The target is a HIT domain-containing protein from Actinomycetota.

Target sequence: MENLWAGWRKEYLISANSHNYKDDFGKTLFESIDQSELSDQETFVIERRALTMLLLNAYPYNSGHLLIVPRRSVKTLAELSSEEHESLWKMVTDATKVLQEVFSPDGINIGLNQGESAGAGVPNHLHVHVVPRWSGDTNFTTVTANTRVIPEALIDTWTRISEVWLKEN

Starting minibinder sequence: SPYSTEEARRATVAEVSQKLEEEHEKEIEELKEKGASEEELERHRKVFYLWLAIMAAGLYDFLAMLASQ

This is the structural model for those sequences.
Amino acid sequence: MENLWAGWRKEYLISANSHNYKDDFGKTLFESIDQSELSDQETFVIERRALTMLLLNAYPYNSGHLLIVPRRSVKTLAELSSEEHESLWKMVTDATKVLQEVFSPDGINIGLNQGESAGAGVPNHLHVHVVPRWSGDTNFTTVTANTRVIPEALIDTWTRISEVWLKEN
Amino acid sequence: SPYSTEEARRATVAEVSQKLEEEHEKEIEELKEKGASEEELERHRKVFYLWLAIMAAGLYDFLAMLASQ
């Protein structure tokens, strides 16, 4: 018997994943991850703090691409409380220190996009990218073409970051 | 920049997503050959599509940041 729910869910996730993803309860992608019954290893969550959450991007075009999100779904920086701002930037700062220790990158990009027209992939939930960079890593087509589909490699990256994170935070 | 339009970024994300889906189908077939139950297969599919959604969002945003430089 064919599993129609799995096929239908795949099409829904692909069509919604970059703009207007909502689950059956109206939760954003990051709210769904935060509240998931899946393990942290399966969702690549590294830490949940009171107001913000850190996770590994599931398919990094660079090793160690981190995402930091407020646990409340807000679209803009202006919607954050003072405490949420403090938690967000503290977690970003902690993330840069951990990436320096784990990967010794040549530099780190920190950024976010507010709104769909500015290029936000999940415009209904603010997320900050923290991305380690090395000389020559801007050949994006080569990186995406040669990156293996490897849950184990992502699990290894998640484990390395999580171990250092726990030790230093 | 080849990523200057929303359509170009979405096309790139779609291409990467398709390659990942093809590799995932191979992984599913390997699990079936090792005797994985339908429940185990369904859990692997759920995890994959969650990862795909996260990847697509991160890739789209990164391409948008490159286009702004």

All structures and binding effects described here are computed, not measured.

## Design 1

What happens with aspartate in place of Glu6 and arginine in place of Val16 in the binder's first helix, plus arginine in place of Glu42 in its second?

Result: Predicted binding is about the same, so the starting design remains the current lead. Position 6 no longer sits near the like charge of target Glu116, but position 16 trades packing against target Thr144 for glancing contacts.

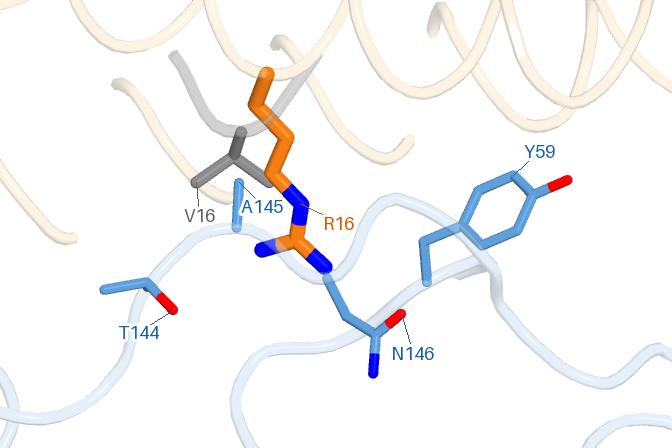
Arginine (orange) in place of binder Val16 (gray), with target Tyr59, Thr144 and Asn146 in blue. These views use one predicted model apiece and draw its polar contacts as dashes; some don't hold up in repeat predictions, and the text doesn't count them.

## Design 2

How does the binder fare with methionine in place of Glu27 in helix 1, and isoleucine in place of Tyr60 and tryptophan in place of Asp61 in helix 2?

Result: It is expected to bind about as well, and the lead stands. The pose shifts, position 60 leaves the interface, and position 61 loses hydrogen bonds to target Gly121, His127 and His129. The contacts do not explain why this costs so little.

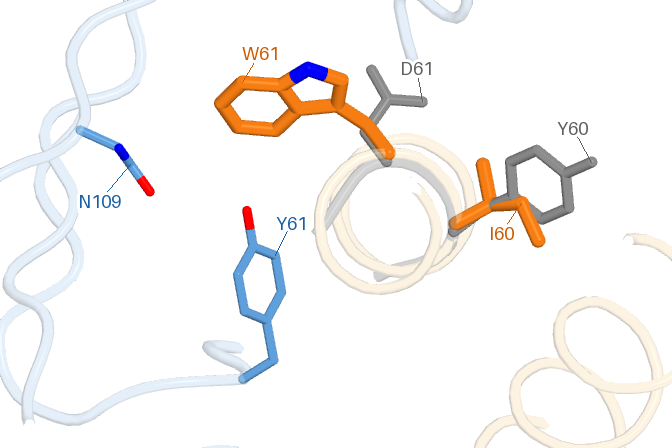
Binder Ile60 and Trp61 near target Tyr61 and Asn109, with the old binder overlaid on the new pose.

## Design 3

What about phenylalanine in place of the binder's loop residue Ala36, with glutamate in place of Asp61 and leucine in place of Phe62?

Result: Computed binding hardly changes, and nothing is kept. Despite a shifted pose, the longer acid still hydrogen-bonds to target Gly121, His127 and His129. Position 62 moves from target Phe140 to Tyr61 and Val143.

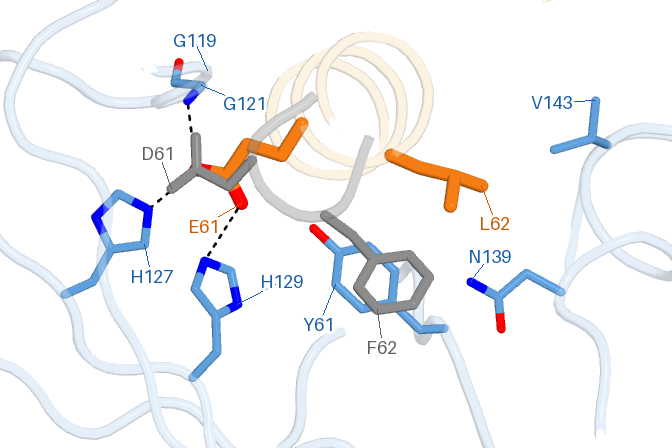
Binder Glu61 and Leu62 with target Tyr61, His127, His129 and Val143.

## Design 4

What follows from glutamine in place of Trp51 and arginine in place of Tyr60, both in binder helix 2?

Result: The pair is predicted to boost binding and gives the new lead. Gln51 keeps the hydrogen bond to target Glu42's backbone and the contact with Phe44, while exchanging Pro151 for Ala58. Arg60 replaces aromatic packing with a hydrogen bond to target Ala120's backbone. Arginine may suit this loop's carbonyls, but neither mutation is tested alone.

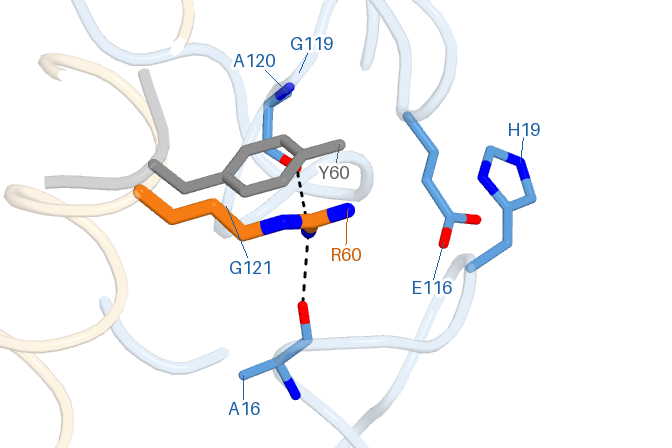
Arginine in place of binder Tyr60, beside target His19, Gly119, Ala120 and Gly121.

## Design 5

How does binder helix 2 respond to glutamine in place of Ala57, histidine in place of Gly58 and glutamate in place of Leu66?

Result: A far weaker binder is expected, and the lead is unchanged. No reliable bound arrangement emerges. Gly58 lies close to target Asn57, His65 and His129, so a ring may not fit, though the other mutations could also be responsible.

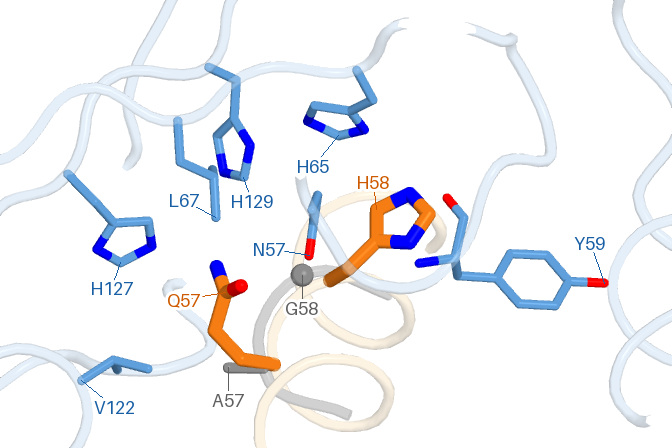
Binder Gln57 and His58 with target Asn57, His65, His127 and His129.

## Design 6

What is the effect of histidine in place of Lys32 in binder helix 1 and alanine in place of Arg43 in helix 2?

Result: These mutations are predicted to diminish binding and are dropped. Alanine cannot make Arg43's salt bridge with target Glu42. That is the likelier cause, since position 32 makes no lasting contact in either form.

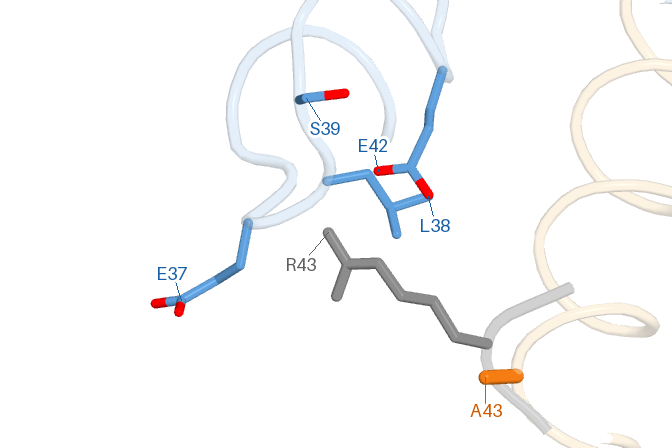
Alanine in place of binder Arg43, near target Leu38 and Glu42.

## Design 7

Does aspartate in place of the binder's own Glu42 make a difference?

Result: Predicted binding stays level, and the lead keeps glutamate. Neither acid engages the target steadily, which probably explains why chain length matters little.

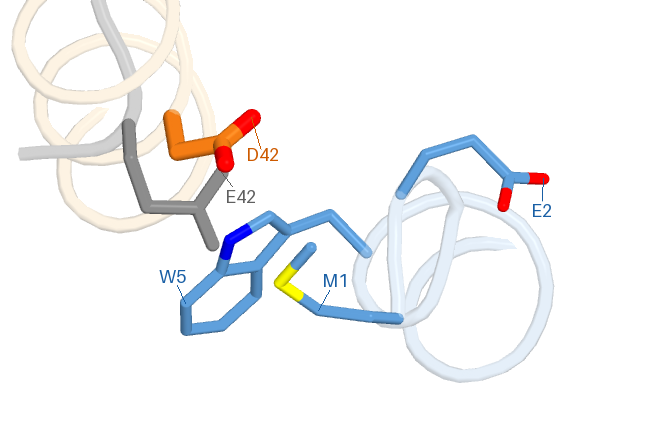
Aspartate in place of binder Glu42, with target Met1, Glu2 and Trp5.

## Design 8

What comes of proline in place of Arg10 in binder helix 1, with glycine in place of Ala56 and asparagine in place of Gly58 in helix 2?

Result: The set is predicted to diminish binding sharply and is discarded. The binder cannot be placed on the target with confidence. Proline and glycine can destabilize helices, proline cannot make Arg10's salt bridge to target Glu116, and Asn58 may crowd the interface.

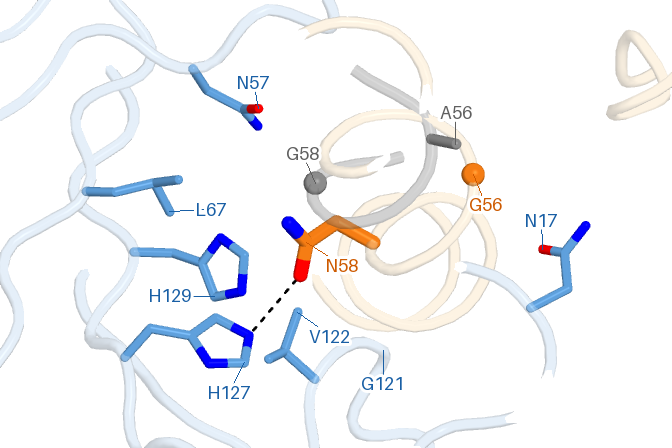
Binder Gly56 and Asn58 with target Asn57, Gly121, His127 and His129.

## Design 9

How does the binder do with isoleucine in place of Tyr3 in its opening loop, tyrosine in place of Arg10, and isoleucine in place of Arg45 in helix 2?

Result: It is expected to be a weaker binder, so the lead holds. Position 3 loses target Phe140, and position 10 gives up target Asn17 and Glu116 for a hydrogen bond to His19. Ile45 gains target Trp5 and Trp8, apparently without compensating.

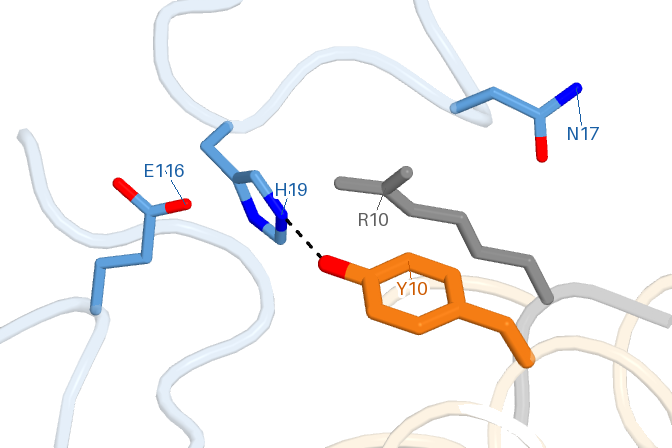
Tyrosine in place of binder Arg10, near target Asn17, His19 and Glu116.

## Design 10

What does valine in place of Ala57 do in binder helix 2?

Result: This single mutation is predicted to boost binding and joins the current lead. Alanine rests against target Gly121, while valine also reaches Leu29, Val122 and His127. Its extra methyl groups plausibly fill space that alanine leaves open.

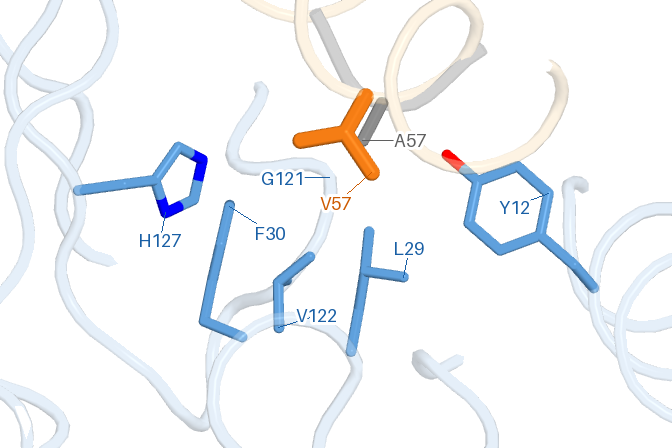
Valine in place of binder Ala57, among target Leu29, Gly121, Val122 and His127.

## Design 11

One helical turn away, what happens with phenylalanine in place of binder Ile54?

Result: A much weaker binder is expected, and isoleucine stays. Ile54 nestles against target Ile33, Leu55, Asn57 and Ala58. The ring adds target Leu29, Phe30, Leu56 and Leu67, but binder Lys46, Ala53 and Val57 each lose a contact. Its bulk may prevent the helix from seating properly.

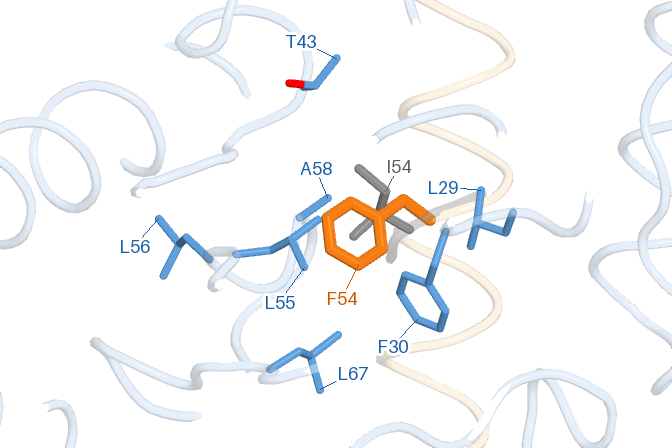
Phenylalanine in place of binder Ile54, with target Leu29, Phe30, Leu55 and Leu67.

## Design 12

What if the binder has methionine in place of Arg10, along with valine in place of Leu52 and histidine in place of Asp61 in helix 2?

Result: This is expected to be a stronger binder and becomes the current lead. His61 gives up aspartate's hydrogen bonds to target Gly121, His127 and His129, but hydrogen-bonds to Asn113 and still lies against His129. Met10 and Val52 make no stable contact. The pose shifts, bringing binder Pro2 onto target Phe140 and letting binder Gly58's backbone bond to target Tyr61. No single mutation can be credited.

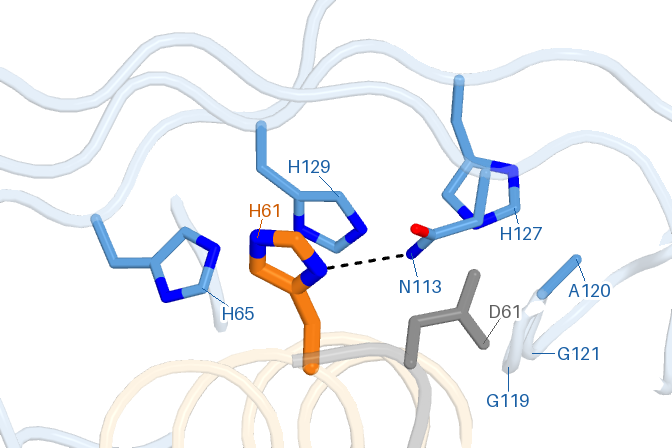
Histidine in place of binder Asp61, with target Asn113, Gly121, His127 and His129.

## Design 13

In this new setting, how does phenylalanine in place of binder Ile54 fare?

Result: It is predicted to diminish binding greatly and is not kept. The ring reaches target Phe30, Leu56 and Leu67, but the newly gained contacts of binder Pro2 and Gly58 vanish. Extra local packing again seems to come at the wider interface's expense.

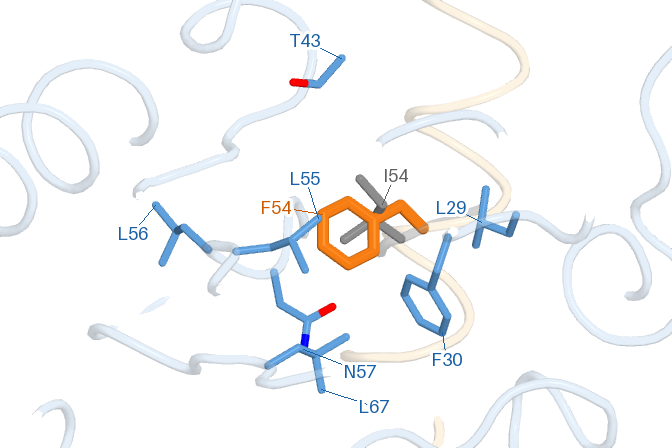
Phenylalanine in place of binder Ile54, beside target Phe30, Leu56, Asn57 and Leu67.

## Design 14

What about phenylalanine in place of binder Ile54 together with proline in place of Glu6 and aspartate in place of His61?

Result: The expectation is a far weaker binder, leaving the lead intact. Asp61 regains hydrogen bonds to target Gly121 and His127, and Pro6 makes no lasting contact. In the shifted pose, binder Lys46 and Ala53 lose contacts as in Design 11, suggesting the same crowding.

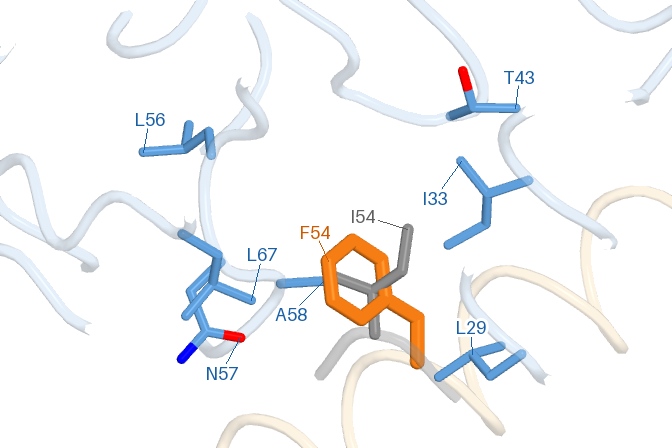
Phenylalanine in place of binder Ile54, near target Leu29, Ile33, Ala58 and Leu67.

## Design 15

How do proline in place of Glu6 and arginine in place of Met10 act in binder helix 1?

Result: Together they are predicted to diminish binding, and neither is retained. Pro6 meets target Glu116 and Ser117, and Arg10 forms a salt bridge with that glutamate. However, the binder shifts and its Pro2, Met55 and Gly58 lose contacts, which may outweigh the gains.

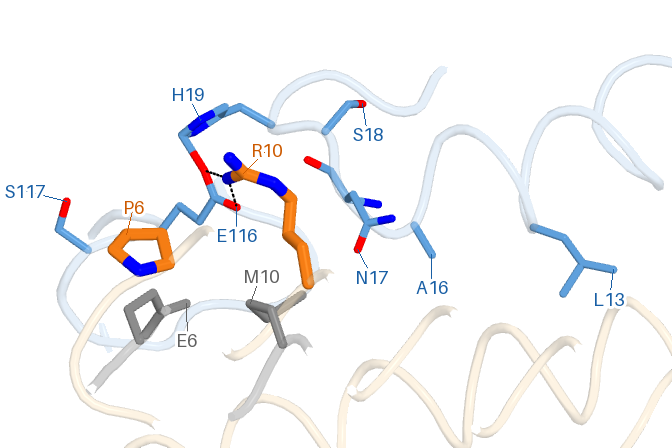
Binder Pro6 and Arg10 with target Asn17, Glu116 and Ser117.

## Design 16

What if binder helix 2 carries leucine in place of Val52, phenylalanine in place of Ile54 and aspartate in place of His61?

Result: A weaker binder is expected, so the lead stays. Leu52 has no steady partner, while Phe54 and Asp61 sit much as in Design 14. The pose moves, and binder Arg43, Ala53 and Met55 lose packing. New contacts from helix 1 to target Thr144 might soften the penalty.

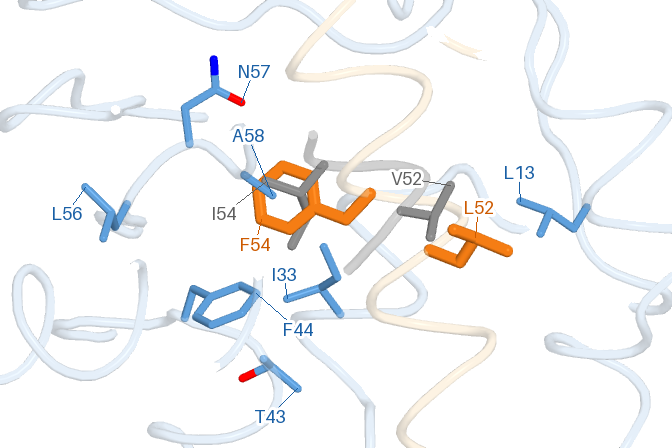
Binder Leu52 and Phe54 with target Ile33, Phe44, Asn57 and Ala58.

## Design 17

What happens with alanine back in place of binder Val57?

Result: The reversal is predicted to diminish binding, so valine remains. Both residues touch target Gly121 here, but with alanine, binder Val16 loses target Thr147 and binder Ile54 loses target Ala58. Valine may therefore help position the binder as a whole.

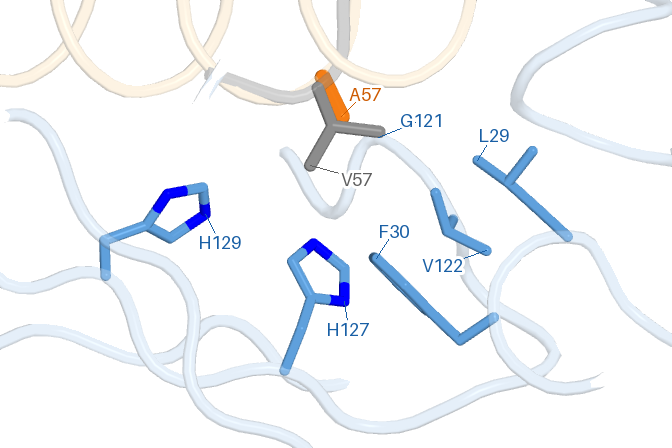
Alanine in place of binder Val57, near target Leu29, Gly121 and Val122.

## Design 18

How does the binder fare with asparagine in place of Glu7 in helix 1, and methionine in place of Ile54 and glutamate in place of Met55 in helix 2?

Result: It is expected to be a much weaker binder and is set aside. Met54 reaches target Leu29, Phe30 and Leu67, while position 55 leaves target Tyr59 and puts a charge against nonpolar Ala58 and Val149. Either could drive the shift that separates binder Pro2 and Tyr3 from target Phe140. Asn7 stays out of the interface.

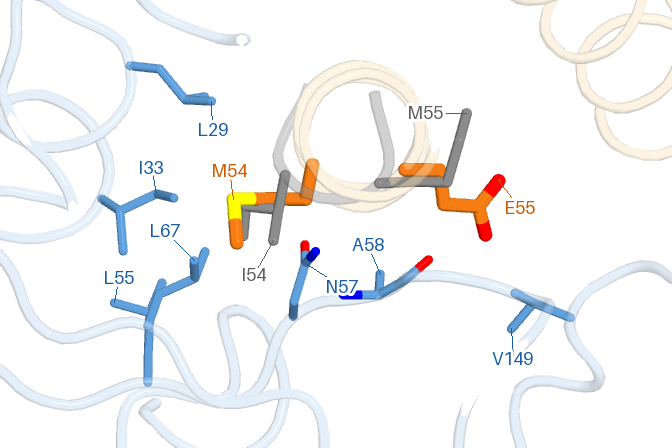
Binder Met54 and Glu55 with target Leu29, Ala58, Leu67 and Val149.

## Design 19

What follows from asparagine in place of Arg43, valine in place of Gln51 and methionine in place of Phe62 along binder helix 2?

Result: The combination is predicted to diminish binding severely and is not adopted. At target Glu42, Asn43 offers a hydrogen bond instead of a salt bridge, and Val51 loses the bond to the backbone. Met62 only grazes the target, and binder Gly58 and Leu59 let go of target Tyr61. These losses cannot be separated.

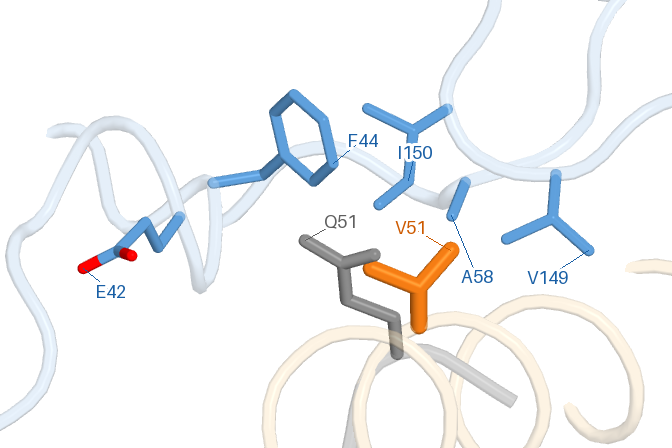
Valine in place of binder Gln51, with target Glu42, Phe44, Ala58 and Val149.

## What the predictions favor

Design 12 ranks best overall and is expected to be a far stronger binder than the start. It carries Met10, Gln51, Val52, Val57, Arg60 and His61.

Final sequence: SPYSTEEARMATVAEVSQKLEEEHEKEIEELKEKGASEEELERHRKVFYLQVAIMAVGLRHFLAMLASQ

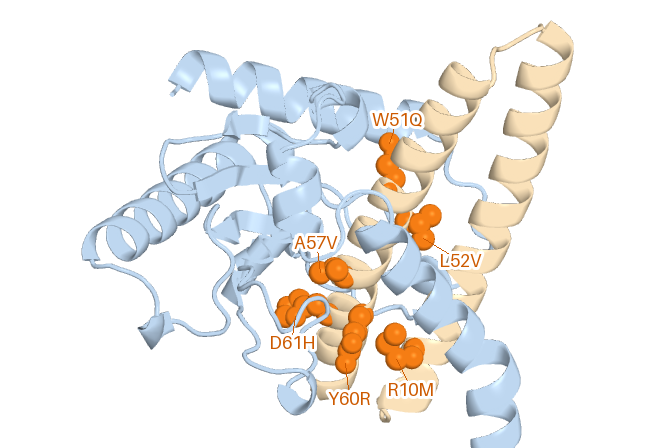
The final complex, with the target pale blue, the binder pale orange and side chains that differ from the start as orange spheres.

Binder helix 2 carries most of the modelled interface. At its center, the predictions favor compact, branched nonpolar side chains: Ile54 against target Ile33, Leu55, Asn57 and Ala58, and Val57 against target Gly121. Both preferences are supported by single mutations.

The other preferences come from grouped mutations and are less certain. Among polar residues, the predictions favor a positive Arg43 and a hydrogen-bonding Gln51 facing target Glu42, and Arg60 bonding to the backbone of target Glu116, Gly119 and Ala120. Binder His61 pairs with target Asn113, though this position appears to tolerate several side chains. A small Gly58 and an aromatic Phe62 seem to suit the surface around target Tyr61, while binder Met55 covers target Tyr59 and binder Tyr3 meets target Phe140.

The predictions argue against phenylalanine at binder position 54 and alanine at 57. More tentatively, they disfavor methionine at 54, an acid at 55, larger residues at 58, loss of the charge at 43 and prolines in helix 1. Extra contacts at one position are not expected to help if they unseat the rest of the binder.